# Reading an antibody interface with an ATP-cone protein

The target is an ATP-cone domain-containing protein from unclassified bacteria: MPSVVTKRYNPQKRQNLTEEFQEEKLKNSIKAAALQAGRDEETVFSLVEDVAGFVIEHLGDREEVDSQEIRELVLGYLKENYPDVYQAWVEYDKTVKGRED

The starting binder is an antibody Fv: VH: QVQLVQSGAEVKKPGASVKVSCKASGYTFTSSTINWVRQAPGQGLEWMGLIYPRNGKTNYAQKLQGRVTMTTDTSTSTAYMELRSLRSDDTAVYYCAREDDVFFDVYWGQGTLVTVSS VL: DIQMTQSPSSLSASVGDRVTITCKASQNVNILLGWYQQKPGKAPKRLIYSADNLESGVPSRFSGSGSGTEFTLTISNLQPEDFATYYCQQDAQLPFTFGQGTKLEIK

Co-folded model of the target and the binder:
Amino acid sequence: MPSVVTKRYNPQKRQNLTEEFQEEKLKNSIKAAALQAGRDEETVFSLVEDVAGFVIEHLGDREEVDSQEIRELVLGYLKENYPDVYQAWVEYDKTVKGRED
Amino acid sequence: QVQLVQSGAEVKKPGASVKVSCKASGYTFTSSTINWVRQAPGQGLEWMGLIYPRNGKTNYAQKLQGRVTMTTDTSTSTAYMELRSLRSDDTAVYYCAREDDVFFDVYWGQGTLVTVSS
Amino acid sequence: DIQMTQSPSSLSASVGDRVTITCKASQNVNILLGWYQQKPGKAPKRLIYSADNLESGVPSRFSGSGSGTEFTLTISNLQPEDFATYYCQQDAQLPFTFGQGTKLEIK
């Protein structure tokens, strides 16, 4: 499955802003959040595969996807299925990285 | 490709201010936090603070609180770091670094040498 | 603040050697630990993130391990381009902090 992470079109430069989709990095971000939530390593593996699988399935055969859409898919699925991990992700973003909204 | 291009080297006198720019390209500027890190000659790396361009929120290293201001201009995809009341021990190379929130990608600017001498 | 202590501060090694650099955190950082390589006059380059994940394009002779408070960077089959200064960094809590660095020199 070849996928490219598409940033929003930059009208000032009149071109797409793209980075390579890295499935392993997506999984590692989910893993980090799960470990921060206090999950043990064995349950983390299956959780990561479940969340990443959901995201990849919803991306389908797209050549490009907005990174905000990927974030929304991950967080939406975590909120419904793994709320402890969801809260760990959001809390880290807010308190450590300054990411709100 | 992600690129962070910083403004050129500066020489300042004690008591002055410096404002270093960091122009980003190759990604959506508002989607990632910008960190500022400095390195005095022959020394290690020191985190100065960060800014999230989407909302302008900052966190500064306590030792620099009151002397540093980090801002962004989203229309030019540029981050700025201003350090005031310069002292000779502020002589350093100043780096900006971008970190993506989903993929943990990190990219560094080339660095800006700021020399503070009387 | 979380203090990061690297050991050794410097070491000399030959091409082909295996070297190990350790990093100790004063508080639990879980796995939120990265390893950076820096060559003179250049910006740092991240090699390892989240303790043991290799960055894209980084040779597999680099590896990381550890969690909590003790972390290790291992470089196998040392190459001429690996002679540099290495830093660990925690990003578990603000302020982010770096180890003091380990200078790896050619013997």

The site includes the target helix carrying K25, N28, A32 and Q36, the nearby residues K7, R8 and E19, and a C-terminal stretch around Y92, V96, K97 and R99. Binder residues are marked heavy-chain or light-chain and are numbered sequentially along each chain.

All structures and binding effects here are computed, and none has been tested experimentally. Each trial is compared with the baseline, the best design so far.

## 1. Heavy-chain F103→T

In CDR-H3, heavy-chain F103 rests against target V5, F21, K25, L26 and I70. Does this replacement send predicted binding up, down, or leave it flat?

Result: Down. Threonine keeps only the K25 contact, probably because it is too small and polar to cover this largely hydrophobic patch. The starting design remains the baseline.

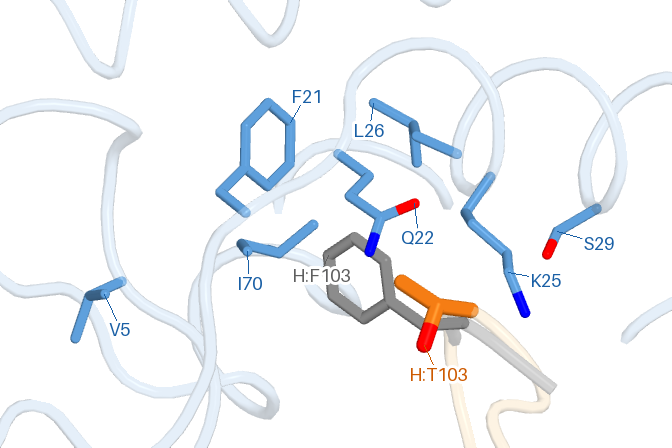
Heavy-chain F103→T, old side chain in gray and new in orange, with target residues including F21, K25, L26 and I70 in blue. Only one of the repeated predictions is pictured each time, with dashes for its possible hydrogen bonds; the text follows the consensus of the predictions, so the two can differ.

## 2. Light-chain A92→W + F96→Y

In CDR-L3, light-chain A92 grazes target Y92 and V96, while light-chain F96 lies against target V96 and K97. Would this pair be a step backward?

Result: Yes, predicted binding worsens, and the pair is dropped. Tyrosine keeps the V96 contact and hydrogen-bonds to K97. Tryptophan reaches target Q36, which loses its hydrogen bond to light-chain N30. The bulky ring may disturb CDR-L1, but neither replacement is tested alone.

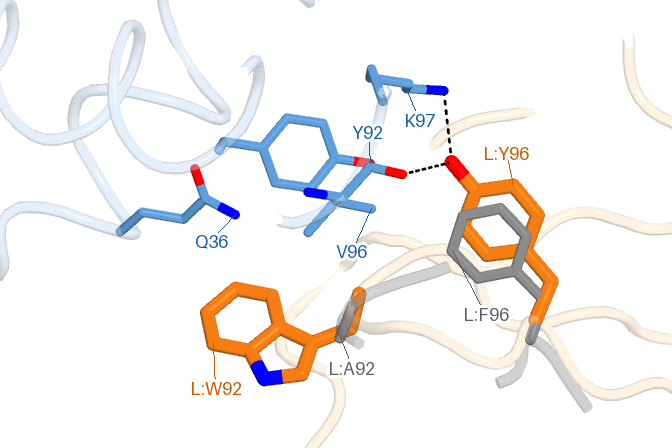
Light-chain A92→W + F96→Y with target Q36, Y92, V96 and K97.

## 3. Heavy-chain T33→A + Y52→E

Heavy-chain T33 in CDR-H1 hydrogen-bonds to target R99 and the K97 backbone. Heavy-chain Y52 in CDR-H2 leans on target G98 and R99. Is binding diminished in this variant?

Result: No, it is predicted to be undiminished, with no clear gain, so the baseline stays. Alanine makes no lasting contact, while glutamate forms a salt bridge with R99. The new charge pair may offset the lost contacts.

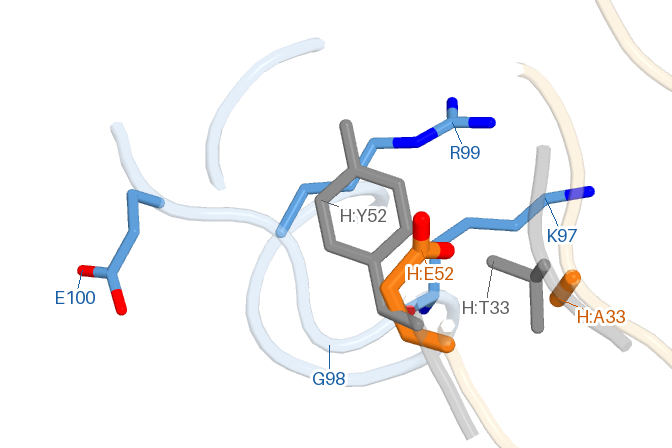
Heavy-chain T33→A + Y52→E with target K97, G98, R99 and E100.

## 4. Heavy-chain F103→Y + light-chain N53→S

Heavy-chain F103 covers the hydrophobic patch, and light-chain N53 in CDR-L2 touches and hydrogen-bonds to target N28. Consider replacing both. Does that raise, lower, or preserve binding?

Result: It lowers predicted binding and is not kept. Tyrosine touches target K25 and L26 and hydrogen-bonds to the Q22 backbone, but loses V5, F21 and I70. Serine scarcely reaches N28. The tyrosine hydroxyl may suit the patch poorly, though either replacement could be responsible.

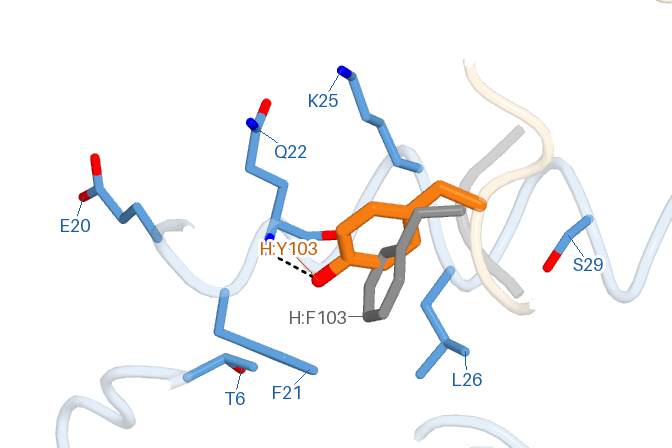
Heavy-chain F103→Y with target F21, Q22, K25 and L26.

## 5. Heavy-chain T30→E

Heavy-chain T30 in CDR-H1 only brushes target R8. How does a glutamate here alter the interaction?

Result: It leaves the modelled interaction essentially unaltered, and the baseline stands. Glutamate also just brushes R8. Opposite charges can be neighbors without forming a steady salt bridge.

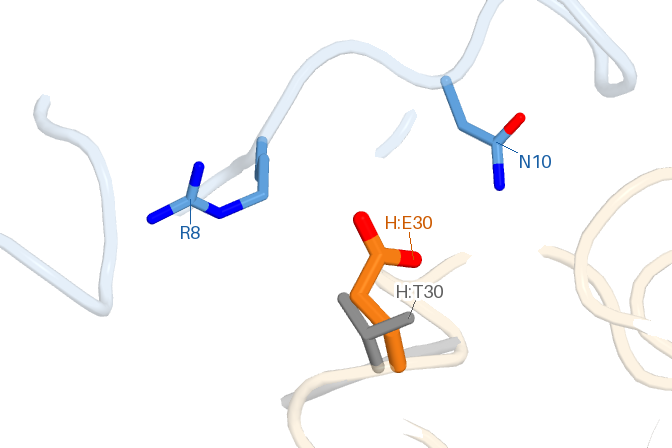
Heavy-chain T30→E with target R8 and N10.

## 6. Heavy-chain G26→M

Heavy-chain G26 in CDR-H1 makes glancing contact with target L17, T18 and E19. Up, down, or flat: how does methionine affect predicted binding?

Result: Flat, so glycine stays. Methionine settles against target L17, but target E19 loses its contacts with heavy-chain V2 and R98. The gains and losses may cancel.

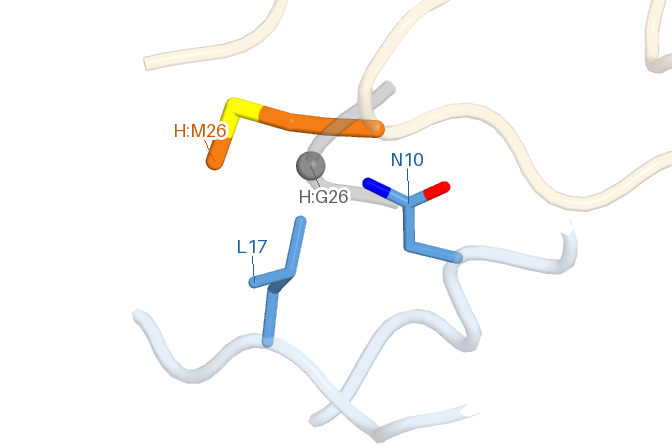
Heavy-chain G26→M with target N10 and L17.

## 7. Heavy-chain T28→N + Y107→F

Heavy-chain T28 in CDR-H1 touches target K7 and hydrogen-bonds to the R8 backbone. Heavy-chain Y107 in CDR-H3 skims target E19. Would these replacements set the binder back?

Result: No, the prediction is more like standing still, and the baseline holds. Asparagine only grazes target D66, and phenylalanine has no steady partner. The original contacts appear dispensable.

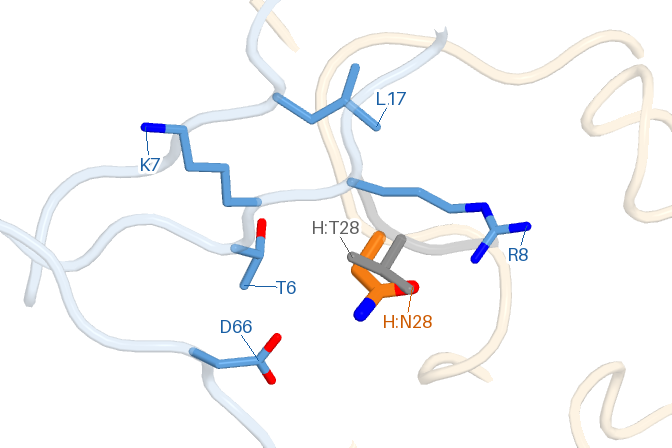
Heavy-chain T28→N with target K7, R8 and D66.

## 8. Heavy-chain T28→V + R98→F

Heavy-chain T28 contacts target K7 and R8. Heavy-chain R98 in CDR-H3 forms a salt bridge with target E19 but sits near the like-charged target K7. Does this pair diminish binding?

Result: No, predicted binding is about the same, and the pair is not adopted. Valine lies against R8, while phenylalanine makes no stable contact. New links, including a hydrogen bond from heavy-chain Y107 to target E19, may compensate for the missing salt bridge.

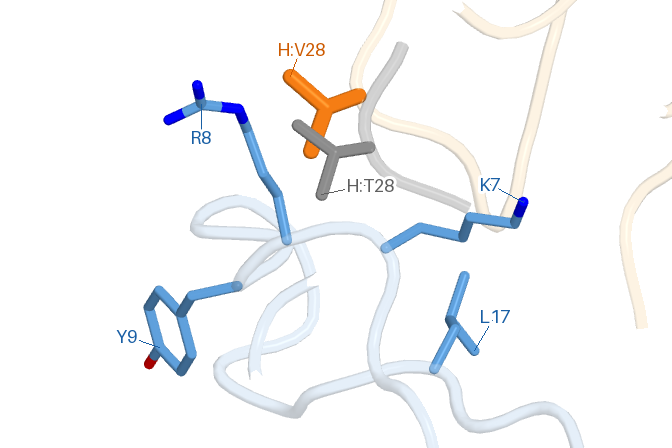
Heavy-chain T28→V with target K7, R8, Y9 and L17.

## 9. Heavy-chain Y27→F + Y52→H

Heavy-chain Y27 in CDR-H1 rests on target K7, and heavy-chain Y52 on target G98 and R99. Does replacing both raise, lower, or preserve binding?

Result: It preserves predicted binding, leaving the baseline in place. Phenylalanine contacts target E19 instead, and histidine lightly touches target K97. Neither tyrosine seems essential, which for heavy-chain Y52 agrees with trial 3.

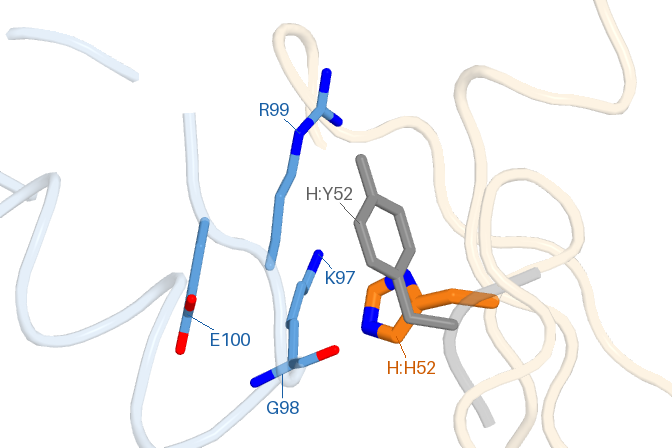
Heavy-chain Y52→H with target K97, G98, R99 and E100.

## 10. Heavy-chain R98→H

Heavy-chain R98 pairs with target E19, close to target K7. How does histidine alter the interaction?

Result: The computed interaction is diminished, so arginine stays. Histidine has no steady target contact, and heavy-chain T33 loses its hydrogen bond to the target K97 backbone. Losing the E19 salt bridge may hurt, but it cannot be the whole explanation, since trial 8 tolerates that loss with different accompanying changes.

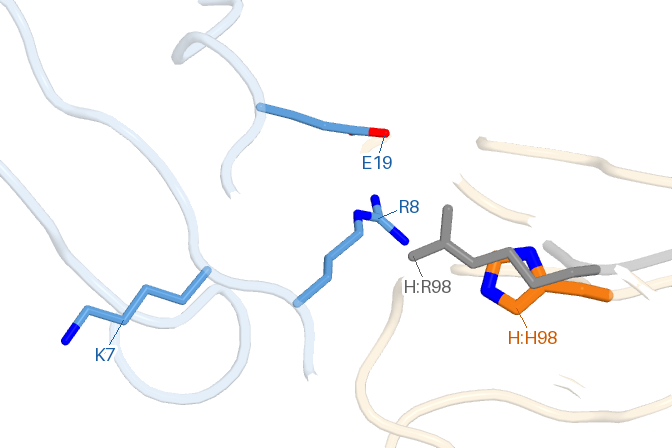
Heavy-chain R98→H with target K7, R8 and E19.

## 11. Heavy-chain R54→Y + D100→R

Both residues face like charges: heavy-chain R54 in CDR-H2 is near target R8, and heavy-chain D100 in CDR-H3 is near target E19. Is predicted binding up, down, or flat after replacing them?

Result: Flat, and the pair is set aside. Tyrosine finds no lasting partner. Arginine makes a backbone hydrogen bond to target K97 and does not pair with E19. Removing an apparent repulsion does not guarantee a gain.

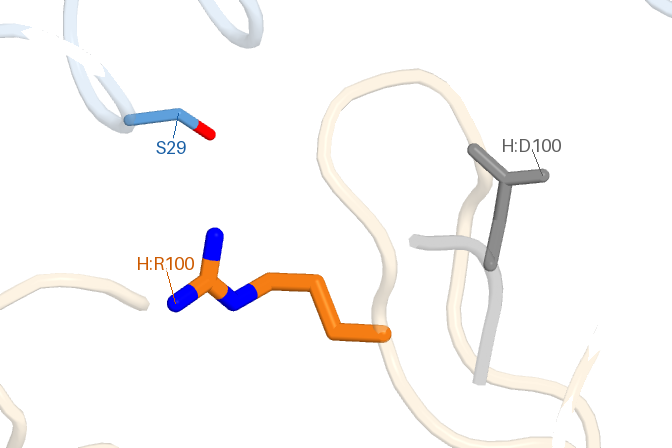
Heavy-chain D100→R with target S29, the old binder laid onto the new pose.

## 12. Heavy-chain T30→S

Heavy-chain T30 sits at the fringe of the site, just reaching target R8. Would serine be a step backward?

Result: No, predicted binding stands still, as does the baseline. Serine has no steady target contact. Together with trial 5, this suggests that the position contributes little.

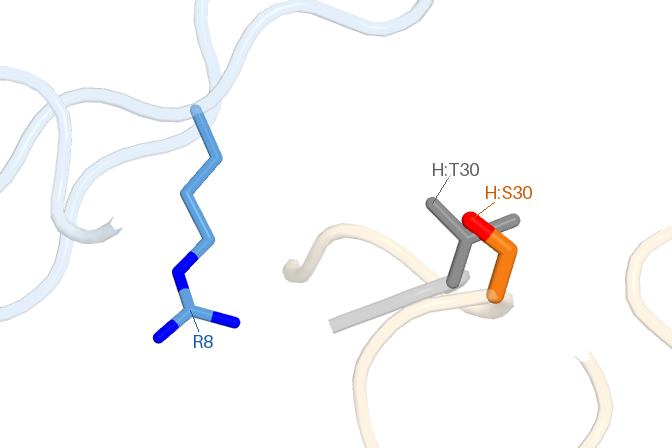
Heavy-chain T30→S with target R8.

## 13. Light-chain L94→E

Light-chain L94 in CDR-L3 sits against target V96. Is binding diminished with glutamate here?

Result: Yes, predicted binding is diminished, and leucine is retained. Glutamate still touches V96, but valine offers nothing to balance its charge. The likely cost is partly stripping water from a carboxylate beside a nonpolar surface.

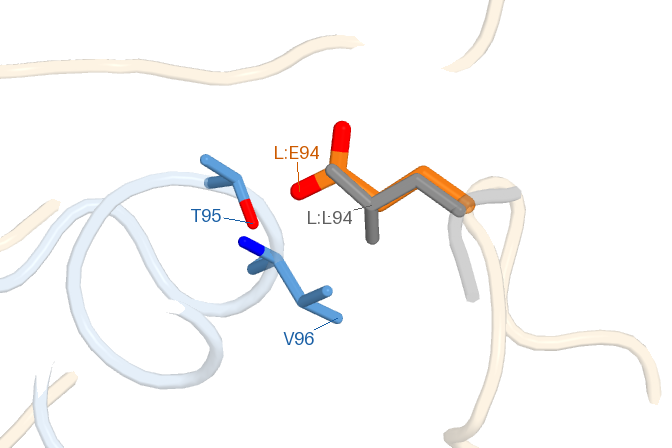
Light-chain L94→E with target T95 and V96.

## 14. Light-chain D91→Y

Light-chain D91 in CDR-L3 makes a backbone hydrogen bond to target Y92. Consider tyrosine in its place. Does it raise, lower, or preserve binding?

Result: It raises predicted binding, and this variant becomes the baseline. The backbone bond persists while other contacts rearrange: heavy-chain T33 now rests against target K97 instead of bonding to its backbone, heavy-chain Y52 hydrogen-bonds to target R99, and heavy-chain E99 loses its salt bridge to target K97. A neutral aromatic may suit this neighborhood better than a charge, though the contacts do not clearly explain the gain.

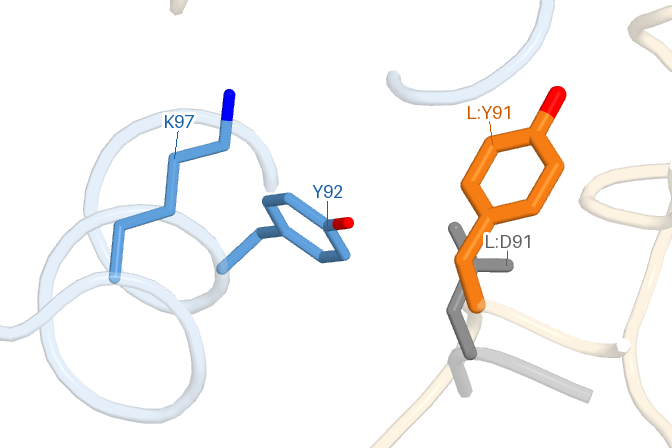
Light-chain D91→Y with target Y92 and K97.

## 15. Heavy-chain T33→Y + light-chain N53→F

In the new baseline, heavy-chain T33 touches target K97, and light-chain N53 hydrogen-bonds to target N28. How do aromatic rings at both positions alter the interaction?

Result: Its predicted strength is about the same, so neither is kept. Tyrosine lies against target K97 and R99, and phenylalanine against target E24, K25 and N28. However, the pose shifts and heavy-chain F104 loses contact with target Y92, perhaps offsetting the added packing.

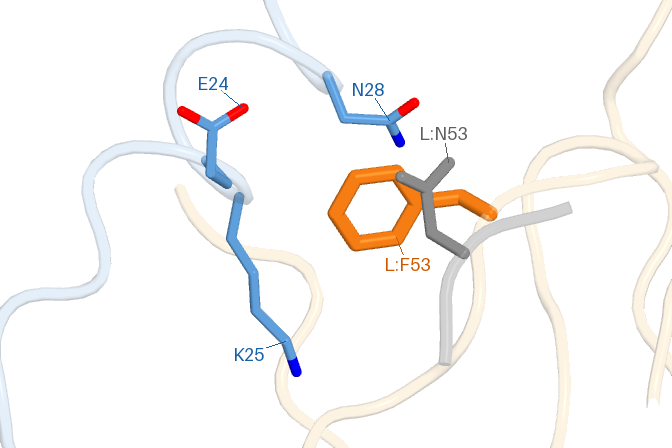
Light-chain N53→F with target E24, K25 and N28.

## 16. Heavy-chain T33→Y

Here heavy-chain T33, which touches target K97, is replaced alone. Up, down, or flat: what happens to predicted binding?

Result: Flat, and the baseline is unchanged. Tyrosine contacts K97 as threonine does. Heavy-chain E99 regains its salt bridge to that lysine, while heavy-chain D101 loses its packing against target R99. Extra bulk here seems to bring no net benefit.

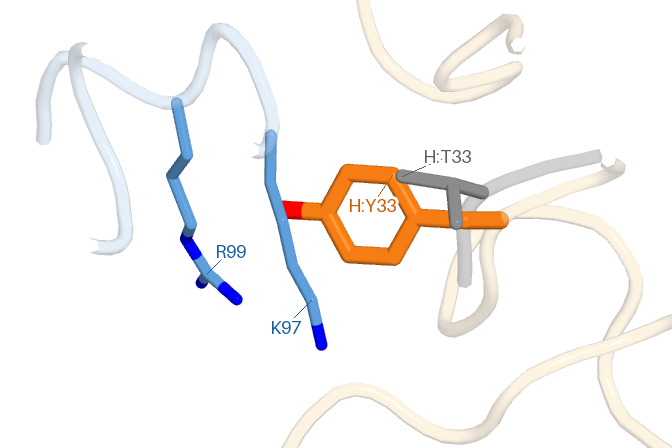
Heavy-chain T33→Y with target K97 and R99.

## 17. Heavy-chain F103→L + light-chain N30→L

Heavy-chain F103 nestles against target F21, K25, L26 and I70. Light-chain N30 in CDR-L1 now only skims target L35 and Q36. Would leucine at both positions be a step backward?

Result: Yes, modelled binding worsens, and the pair is discarded. Light-chain L30 gains packing against L35 and Q36, but heavy-chain L103 merely grazes K25. Although the replacements are not separated, trials 1 and 4 support the inference that this patch needs phenylalanine's shape as well as its hydrophobicity.

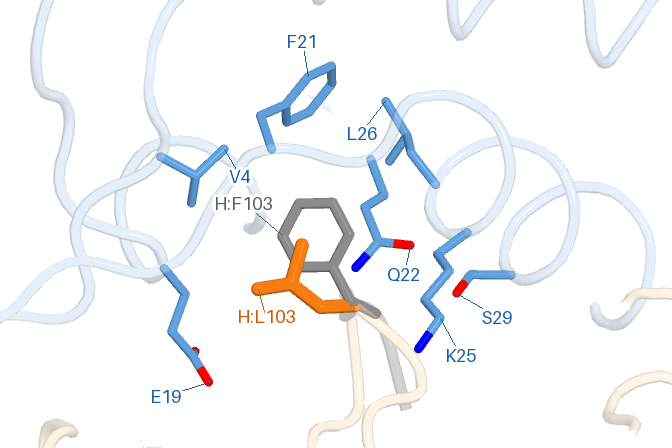
Heavy-chain F103→L with target F21, Q22, K25 and L26.

## 18. Heavy-chain D100→R + light-chain L32→S

In this baseline, heavy-chain D100 makes a backbone hydrogen bond to target K97. Light-chain L32 in CDR-L1 lies against target A32 and Y92. Is binding diminished in this variant?

Result: No, it is predicted to be enhanced, and both replacements join the baseline. Arginine lies along target E19 and hydrogen-bonds to the E20 backbone. Serine hardly reaches A32, and heavy-chain V102 gains contact with target W89.

A long, positive side chain plausibly suits this acidic strand, and the smaller serine may let CDR-H3 settle differently. Neither earns the credit alone: the same arginine brings no gain in trial 11, with another partner and baseline.

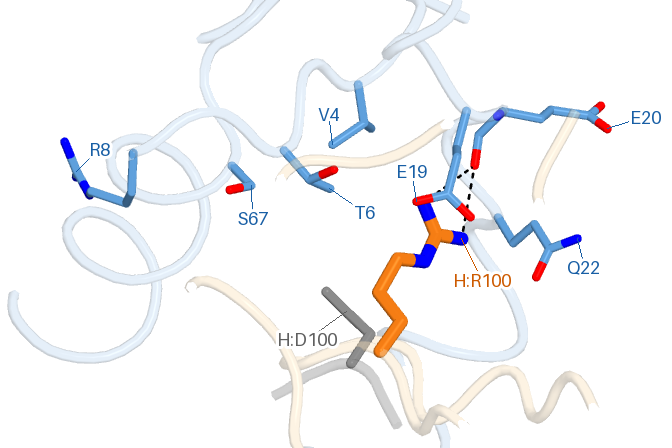
Heavy-chain D100→R with target R8, E19, E20 and Q22.

## The resulting design and its lessons

The best design carries light-chain D91→Y + light-chain L32→S + heavy-chain D100→R and is predicted to bind far better than the starting design.

Its sequence is: VH: QVQLVQSGAEVKKPGASVKVSCKASGYTFTSSTINWVRQAPGQGLEWMGLIYPRNGKTNYAQKLQGRVTMTTDTSTSTAYMELRSLRSDDTAVYYCARERDVFFDVYWGQGTLVTVSS VL: DIQMTQSPSSLSASVGDRVTITCKASQNVNISLGWYQQKPGKAPKRLIYSADNLESGVPSRFSGSGSGTEFTLTISNLQPEDFATYYCQQYAQLPFTFGQGTKLEIK

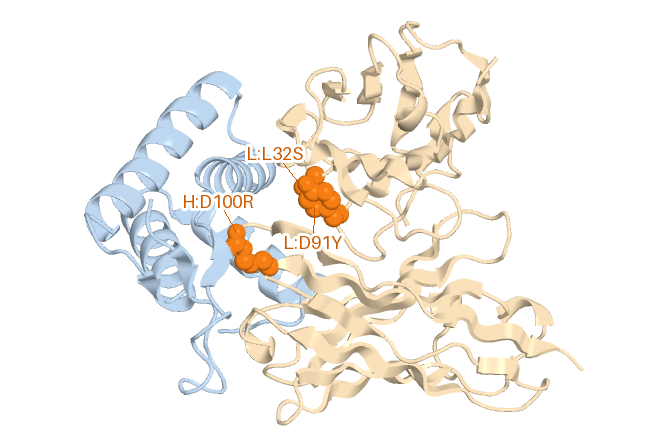
The whole final complex, with the target in pale blue, the binder in pale orange and side chains that differ from the start as orange spheres.

The predictions favor phenylalanine at heavy-chain 103, against target F21, K25, L26 and I70. Every variant with threonine, tyrosine or leucine there fares worse. Its neighbors extend the interface: heavy-chain V102 meets target R71 and W89, and heavy-chain F104 meets target Y92 and K97.

Around target Y92 and V96, the predictions favor uncharged, largely hydrophobic side chains: light-chain Y91, L94 and F96. They disfavor light-chain L94→E and the bulkier light-chain A92→W + F96→Y pair.

Near target E19 and E20, they favor arginine over histidine at heavy-chain 98, and arginine at heavy-chain 100 when accompanied by light-chain S32 and Y91. Acidic residues meet the target's positive charges, with heavy-chain D101 facing target K97 and R99, and heavy-chain D105 and light-chain E55 facing target K25, although no trial replaces them.

The replacements tried in CDR-H1 and CDR-H2 change predicted binding little. Overall, the predictions favor keeping the CDR-H3 phenylalanine, offering nonpolar contact to target V96, and meeting the acidic strand with arginine.